A nanobody against a pyruvate kinase C-terminal domain-containing protein

An aspartate in a surface loop was the focal point of this site on a pyruvate kinase C-terminal domain-containing protein from candidate division MSBL1. Every structure and binding outcome described here was computed, not measured.

Target sequence: MNRKDLQKELTLFKEKGSVNTRACFEAVADRINDLGLQYVIVASTSGETGAKAVNFFKKHDVKIVVVSHQYGFKKDGEIEFQDRYRRRIENSDNASLVITPDLLTRVPKITRGKYGGYNPLDLVADTLRIFSQGMKVCIEFTIQAADAGKIPVNEEIVAVAGTSSGADTGIVLQGQHSHKLFQMDVKEIICMPRDK

Starting nanobody: EVQLQASGGGLVQAGGSLRLSCAASRSVSDFIRTGWYRQAPGKQRELVASIRRNGNIYYPDSVKGRFAISRDNAENTVYLQMNSLKPEDTAVYYCNTWVSKMPDFWGQGTQVTVSS

Predicted starting complex, target first:
């Protein structure tokens, strides 16, 4: 082949969800090493996936940004992120934690409930879910991390997320701040579930 | 907290070699990652080499086999050996480093000019 195209394997998991977490991390680590990447964003509701990622990626010497949804998701003033996992992540020298509202779904849900009709961000979220729930979260949480000042927007990074919990989707992308949502540039799909 | 001093640039004929040095104000063994970047006029800054604390080294295809990154803990210095230089390697070269939870630290640039 005389073209300059990049060819790489895409791992397609037989089932979605947390059963894939270790294999997803391994596939991601291979791309981090091959591309010299510096940042990994990991979605984690309870903190368990984030704590596992911090432990797994410690030997790879990368910056881990654990991202979770906001206080008040289920009950006012409460968060599903468990204190034991928060302590492990915040005590790690290679990790940080971002807790913010879900960019694509939180406020759109409220405005739709009050005024009716459709919300354009629902279309964005549903379109991304065609690839996987983890893909929607990878895109959404990358912007949340960028707006929190935890990742650069001038280099490629890896995002990892899953379905309900754990990890089953990994991508390489150049992220953007929220006002440039559609200028995000997905470079690779590392892995995702085959069946959604 | 970390000061980086990049040096070793200059004018060199195509095919020649230069060694860039990135001297650090603290032990380079504390650096989780050190990278060399370059920026030519009108172009974006690009990574040309990195070395991680675990020893993992990365080069893009444009320089692989010609550039070599190394670190010297005794001298608190990270080096970039550049061989078989081409005019396309002409740029300002920067080193940066990452130390736990802090923003990256950047050195001042050093000019490399490769004449045809």
């Amino acid at each position: 082949m005389n073209r300059k195209d990049l060819q790489k394997e895409l791992t397609l998991f037989k089932e979605k969800g947390s059963v894939n977490t270790r294999a997803c991390f391994e596939a991601v680590a291979d791309r981090i090493n091959d591309l010299g990447l510096q940042y990994v964003i990991v979605a984690s509701t309870s903190g368990e996936t984030g704590a596992k990622a911090v432990n797994f990626f410690k030997k790879h010497d990368v910056k881990i940004v654990v991202v979770s949804h906001q206080y008040g998701f289920k009950k006012d003033g409460e968060i599903e992120f468990q204190d034991r996992y928060r302590r492990r992540i915040e005590n790690s020298d290679n990790a940080s934690l971002v807790i913010t509202p879900d960019l694509l779904t939180r406020v759109p849900k409220i405005t739709r409930g009050k005024y009716g009709g459709y919300n354009p961000l629902d279309l964005v979220a549903d379109t991304l879910r065609i690839f996987s729930q983890g893909m929607k979260v990878c895109i959404e949480f990358t912007i949340q991390a960028a707006d929190a000042g935890k990742i650069p927007v001038n280099e490629e990074i890896v995002a990892v997320a899953g379905t309900s919990s754990g990890a089953d989707t990994g991508i390489v992308l150049q992220g953007q701040h929220s006002h440039k949502l559609f200028q995000m540039d997905v470079k690779e799909i590392i892995c995702m579930p085959r069946d959604k | 907290e970390v000061q980086l001093q990049a040096s070793g640039g200059g004018l060199v004929q195509a095919g020649g070699s230069l060694r860039l040095s990135c001297a650090a104000s603290r032990s380079v063994s504390d650096f989780i990652r050190t990278g060399w970047y370059r920026q030519a006029p009108g172009k974006q800054r690009e990574l040309v080499a990195s070395i991680r604390r675990n020893g993992n080294i990365y080069y893009p295809d444009s320089v692989k086999g010609r550039f070599a990154i190394s670190r010297d803990n005794a001298e608190n210095t990270v080096y970039l050996q550049m061989n078989s230089l081409k005019p396309e390697d002409t740029a300002v070269y920067y080193c940066n480093t990452w130390v736990s939870k802090m923003p990256d630290f950047w050195g001042q640039g050093t000019q490399v000019t490769v004449s045809s």

Residues are numbered sequentially along each chain, without an antibody scheme. In the starting model that aspartate, target D61, was surrounded by binder I32 from CDR1, R52, R53 and N54 from CDR2, and W98 from CDR3. On one side, binder R33 met target Q38 and binder Y58 lay against target D34, L35 and G36. On the other, CDR3 reached target K63 and the loop around D93.

Trial 1 combined V28T and R33M in CDR1 with S100K in CDR3, and predicted binding was improved. Binder M33 still lay against target Q38 but lost the arginine's hydrogen bond, while framework Y37 gained one to that glutamine. Binder K100 rested against target D93, whose backbone the serine had bonded, and position 28 made no steady contact either way. The three substitutions, their effects unseparated, became part of the running best.

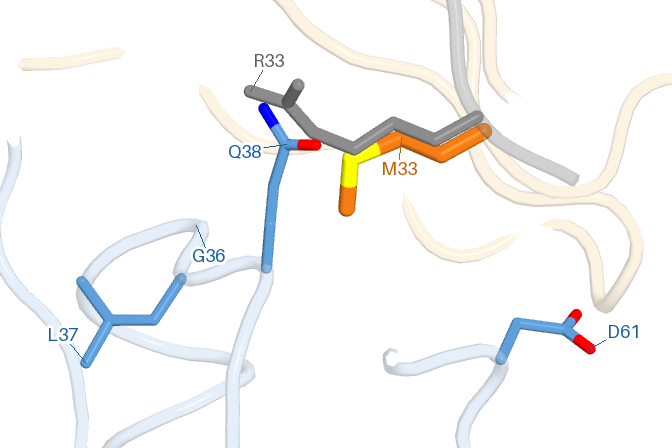
R33M near target Q38 and D61, with the old side chain gray, the new one orange and target residues blue. Each close-up shows one of several predicted models, with close polar atoms joined by dashes; some don't hold up in repeat predictions, and the text doesn't count them.

In trial 2, with N54S and N56L in CDR2, the modelled interface deteriorated. Serine kept the main-chain hydrogen bond to target D61 but lost the packing there and the bond to the backbone of target K59. Leucine could only lean on target N33, where asparagine had hydrogen-bonded, and binder W98 lost contact with D61. The missing polar contacts probably mattered, and both substitutions were dropped.

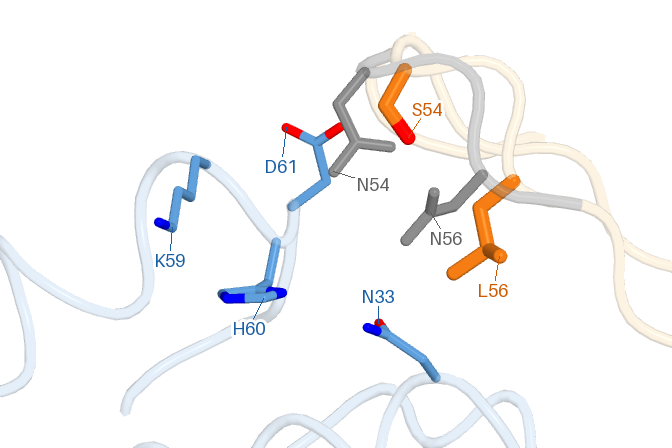
N54S and N56L with target N33, K59, H60 and D61.

Trial 3 introduced I32M and M33R in CDR1 and R52Q in CDR2, and predicted binding was greatly reduced. No reliable pose emerged, so the new contacts could not be read. Binder R52 had bonded to the target backbone and, like binder I32, pressed against target D61. A shorter, neutral glutamine may have filled that role poorly. The running best stayed unchanged.

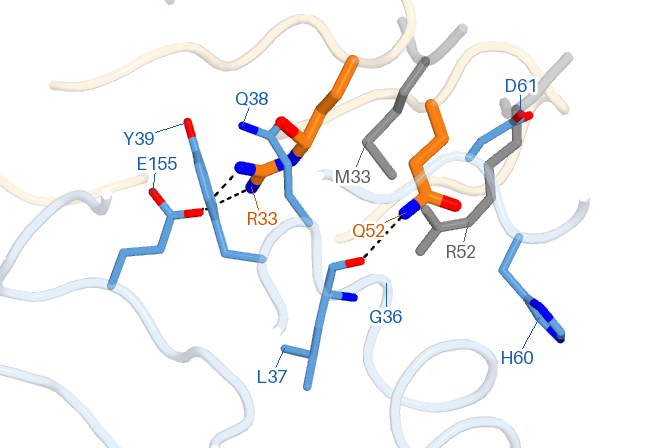
R52Q and M33R beside target L37, Q38, H60 and D61.

Trial 4 paired M33R with P103E in CDR3, and the modelled interface improved. Arginine recovered its hydrogen bond to target Q38. Binder E103 made no steady target contact, but its neighbours shifted: M102 settled against target K63 and N94, and K101 traded bonds to the backbone of target E90 and S92 for a salt bridge with D93. Removing proline may have freed the loop to fit differently. Both substitutions were carried forward.

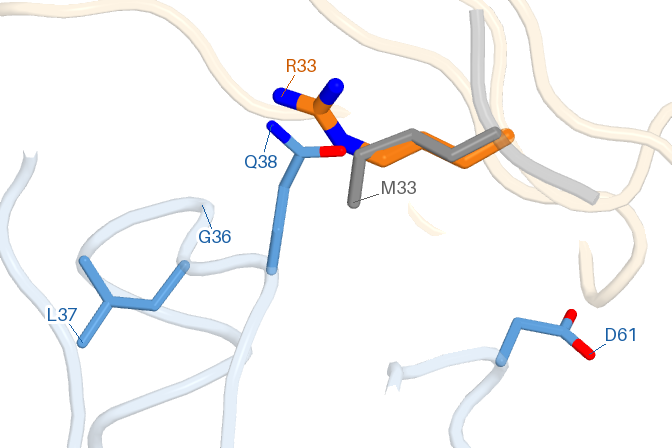
M33R with target G36, L37, Q38 and D61.

R33P and Y58H, in trial 5, sharply reduced predicted binding and were discarded. The nanobody could not be placed with confidence. Proline cannot reproduce the arginine's bond to target Q38 and may have distorted CDR1, while histidine offers less surface than tyrosine to target D34, L35 and G36. Either could have been responsible.

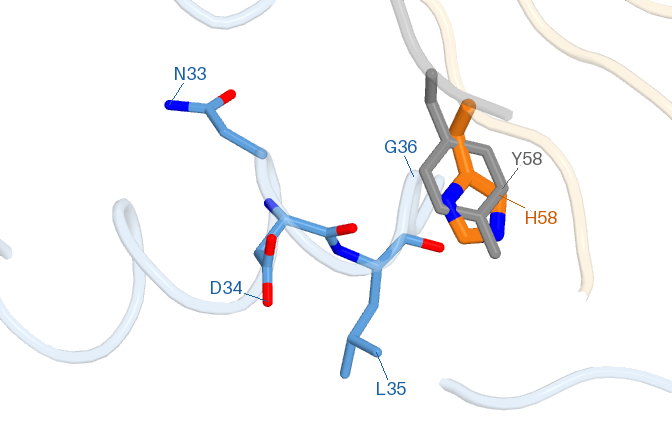
Y58H beside target N33, D34, L35 and G36.

Trial 6 made I32T and Y58K, and the modelled interface deteriorated severely, leaving no trustworthy pose. The binder's isoleucine had touched target D61, and its tyrosine had covered the helix end at target D34 and L35. A small polar residue and a flexible charged one were plausibly poor replacements for those packing surfaces. Neither was kept.

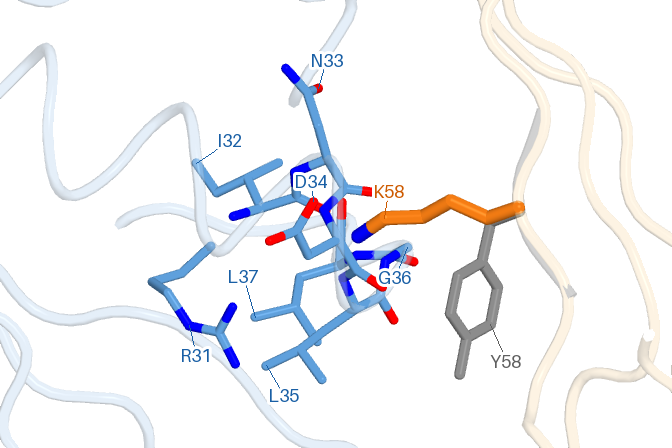
Y58K, laid onto the earlier design's pose, with target D34, L35 and G36.

With I32M, R52Q and N54S in trial 7, predicted binding was reduced. Binder R52 had hydrogen-bonded to the backbone of target L37, H60 and D61, whereas glutamine bonded only to H60. Binder S54 retained just its main-chain bond to target D61, which binder M32 only grazed. All three substitutions thinned the contacts around the same loop, and the trial 4 design remained the running best.

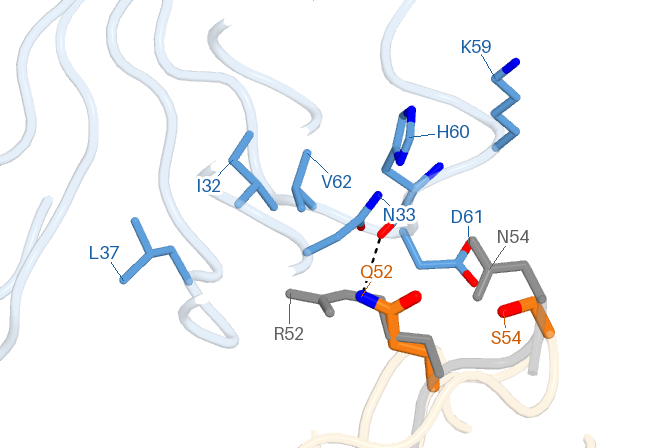
R52Q and N54S among target L37, K59, H60 and D61.

Trial 8 placed R53Y and N54Y side by side in CDR2, and predicted binding fell steeply. Both tyrosines made backbone hydrogen bonds with target D61, and Y54 lay against target K59 and D61. However, the salt bridge to D61 and the bond to the K59 backbone disappeared, as did the contact of binder M102 with target N94. Two bulky rings may have suited this polar loop badly, and they were rejected.

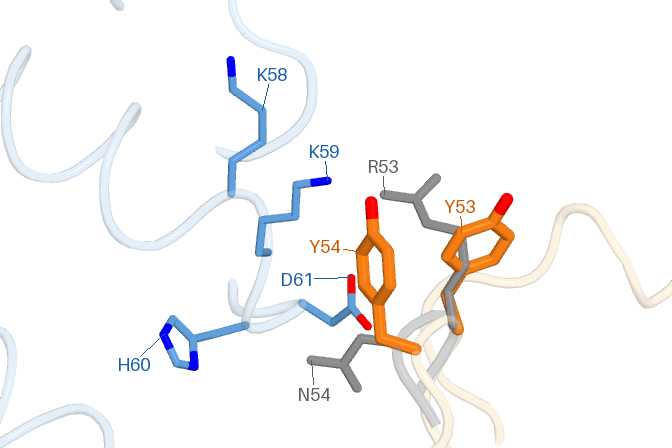
R53Y and N54Y with target K58, K59, H60 and D61.

Trial 9, with I32M and Y58F, left predicted binding essentially unchanged. Phenylalanine covered target D34, L35 and G36 as tyrosine had, suggesting that the ring mattered more than its hydroxyl. Binder M32 only brushed target D61, and binder K101 exchanged its salt bridge with target D93 for a bond to the E90 backbone. The substitutions were tolerated but not adopted.

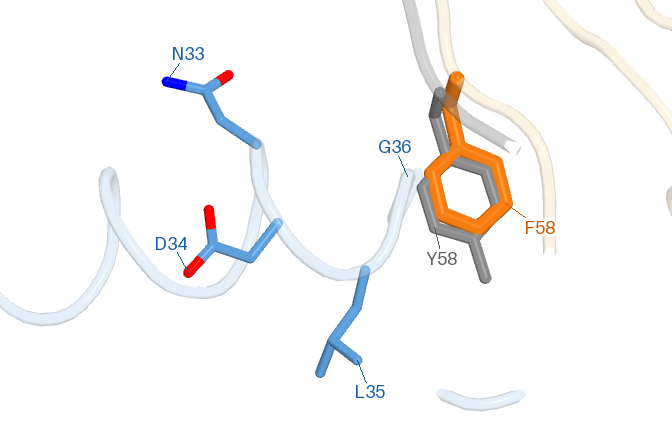
Y58F beside target N33, D34, L35 and G36.

Trial 10 brought together S29E in CDR1 and R52Q and N56V in CDR2, and the modelled interface deteriorated badly. There was no dependable pose to inspect. Binder S29 had made no steady contact and N56 had scarcely reached target N33, so losing the arginine's bonds to the target backbone was the likeliest cause, though an unproven one. None of the three was retained.

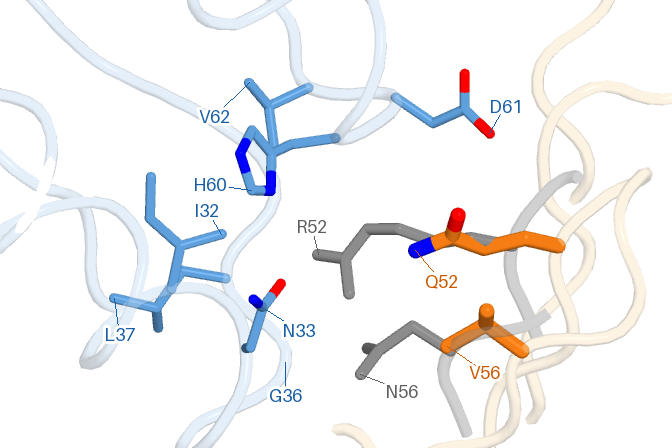
R52Q and N56V with target N33, L37, H60 and D61.

In trial 11, R53K and N54H improved predicted binding. Binder K53 made a backbone hydrogen bond with target D61 in place of the salt bridge. Binder H54 gave up the bond to the target K59 backbone but lay against K59 and D61, keeping its main-chain bond to D61 and adding another from its side chain. Binder R52 also gained a bond to target N33. Histidine's compact ring, able both to pack and to hydrogen-bond, may explain the gain. The pair entered the running best together.

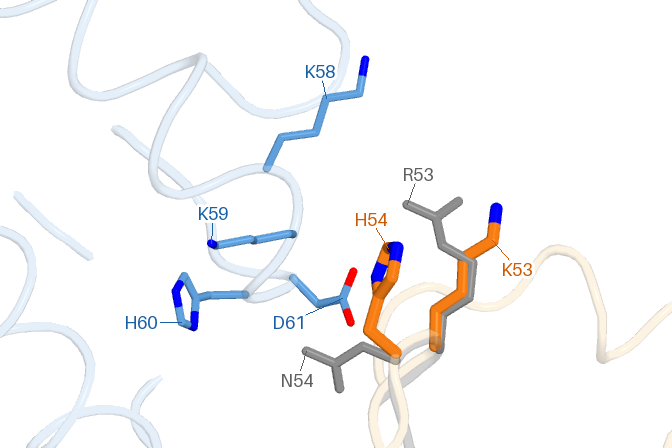
R53K and N54H with target K58, K59, H60 and D61.

Trial 12 tested R52Q with K53R, and predicted binding was reduced. Binder R53 restored the salt bridge with target D61, and H54 gained a bond to the target K59 backbone. Glutamine bonded to the backbone of target H60 and D61 but lost the links to target N33 and L37, and binder M102 lost its main-chain bond with target D93. The salt bridge apparently could not make up for the shorter reach at position 52, and the pair was set aside.

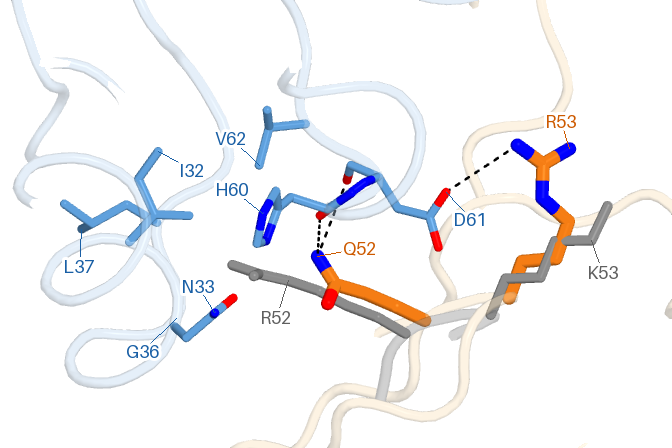
R52Q and K53R near target N33, L37, H60 and D61.

After K53R and H54T in trial 13, the modelled interface deteriorated. The salt bridge with target D61 returned, but threonine kept only the main-chain bond, without histidine's packing or side-chain hydrogen bond. Binder N56 also came away from target N33. This pointed to histidine as the useful part of trial 11, although it was never tested alone. K53 and H54 stayed.

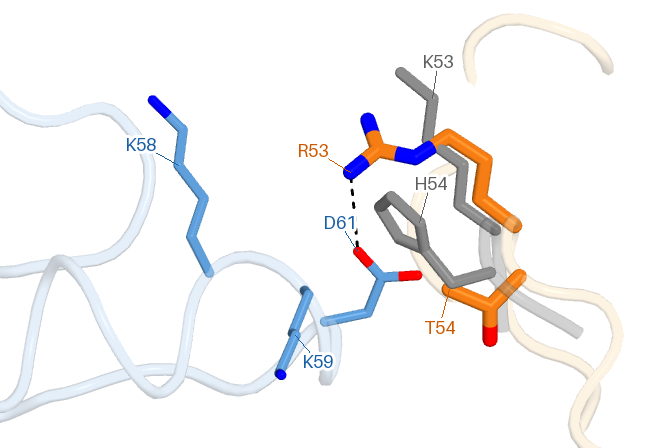
K53R and H54T with target K58, K59 and D61.

Trial 14 combined N56R in CDR2 with W98F in CDR3, and predicted binding dropped. Binder R56 added a hydrogen bond to target N33. Tryptophan had spanned target D61, V62, K63 and N94, whereas phenylalanine reached only K63 and N94, and binder Y37 lost its bond to target Q38. The smaller ring probably cost more than the arginine supplied, and neither was carried forward.

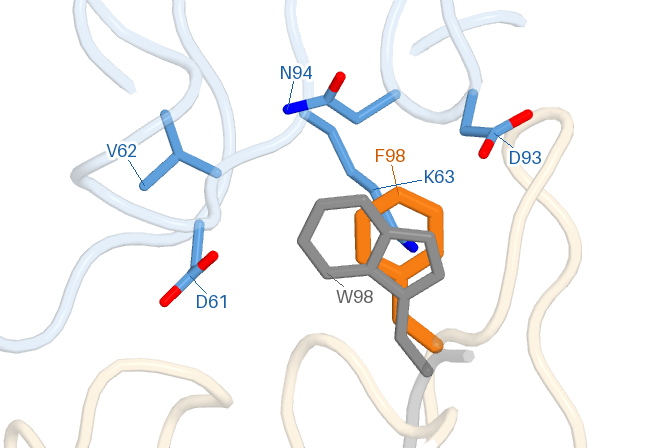
W98F against target D61, V62, K63 and N94.

Trial 15 restored two starting residues in CDR3 through K100S and E103P, and predicted binding was reduced. Serine hardly touched target D93. Position 103 still had no steady contact, but binder M102 lost its packing against target K63 and N94 and its main-chain bond with D93, while binder K101 returned to the backbone of target E90 and S92. This mirrored trial 4, supporting an indirect effect of proline on loop shape. The running best kept K100 and E103.

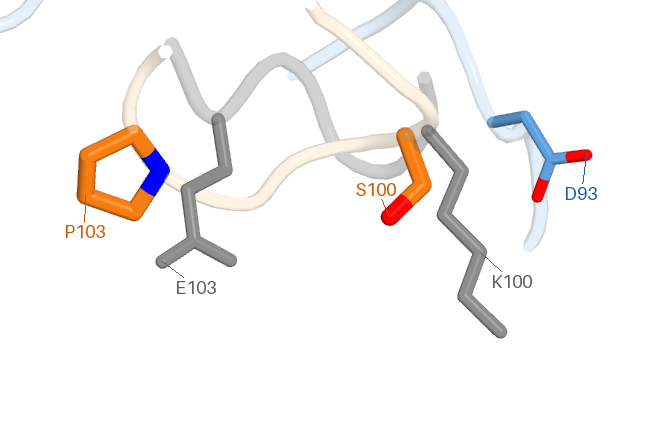
K100S and E103P with target D93.

With K100N and M102I in trial 16, the modelled interface deteriorated markedly. Binder N100 made only glancing contact with target D93. Methionine had stretched across target K63, N94, A95 and S96. Isoleucine held the first two and made a backbone bond with K63, but lost the main-chain bond with D93. A long, unbranched side chain seemed to fit better along this strand, although either substitution could have contributed. Both were discarded.

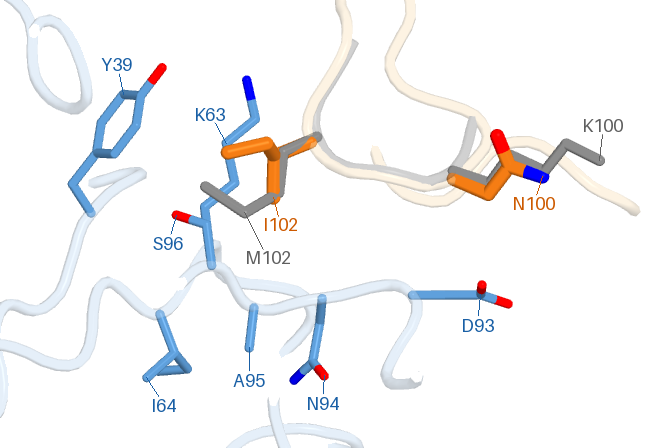
K100N and M102I beside target K63, D93, N94, A95 and S96.

Trial 17 introduced R33N in CDR1 and V99Y in CDR3, and predicted binding stayed about the same. The binder's new asparagine lost the hydrogen bonds to target Q38 and the G36 backbone, and its tyrosine just skimmed target D93. Binder W98 lost contact with target D61, while binder K101 gained a bond to the target E90 backbone. The contacts did not explain why the losses cost so little. The running best was retained.

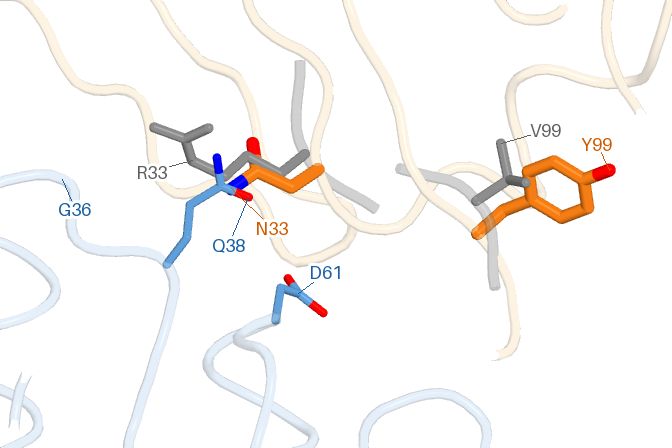
R33N and V99Y with target G36, Q38 and D61.

The best design overall came from trial 11 and carried V28T, R53K, N54H, S100K and P103E. Its predicted binding was greatly improved over the start, and its interface was modelled with moderate confidence.

Final nanobody: EVQLQASGGGLVQAGGSLRLSCAASRSTSDFIRTGWYRQAPGKQRELVASIRKHGNIYYPDSVKGRFAISRDNAENTVYLQMNSLKPEDTAVYYCNTWVKKMEDFWGQGTQVTVSS

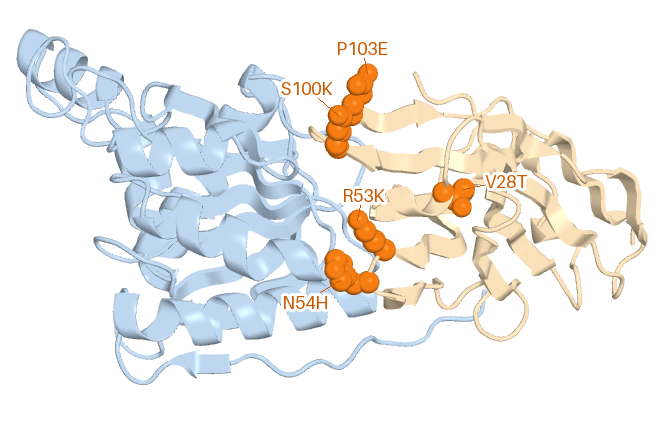
The whole final complex, with the target pale blue, the binder pale orange and side chains that differ from the start as orange spheres.

The predictions favored a binder that enclosed target D61 with hydrogen bonds and packing. In CDR2 this meant a long arginine at 52 to reach the target backbone, a histidine at 54 to pack and bond, and tyrosine or phenylalanine at 58 over the helix end. A salt bridge from position 53 was dispensable, and binder position 33 accepted several side chains. In CDR3 they favored a broad tryptophan at 98, lysines at 100 and 101 beside target D93, and a flexible methionine at 102, with the unvaried D104 pairing with target K63. Because substitutions always came in groups, the things to avoid are inferences: glutamine at 52, serine, threonine or tyrosine at 54, histidine or lysine at 58, shorter side chains at 98, 100 and 102, and proline at 33 or 103.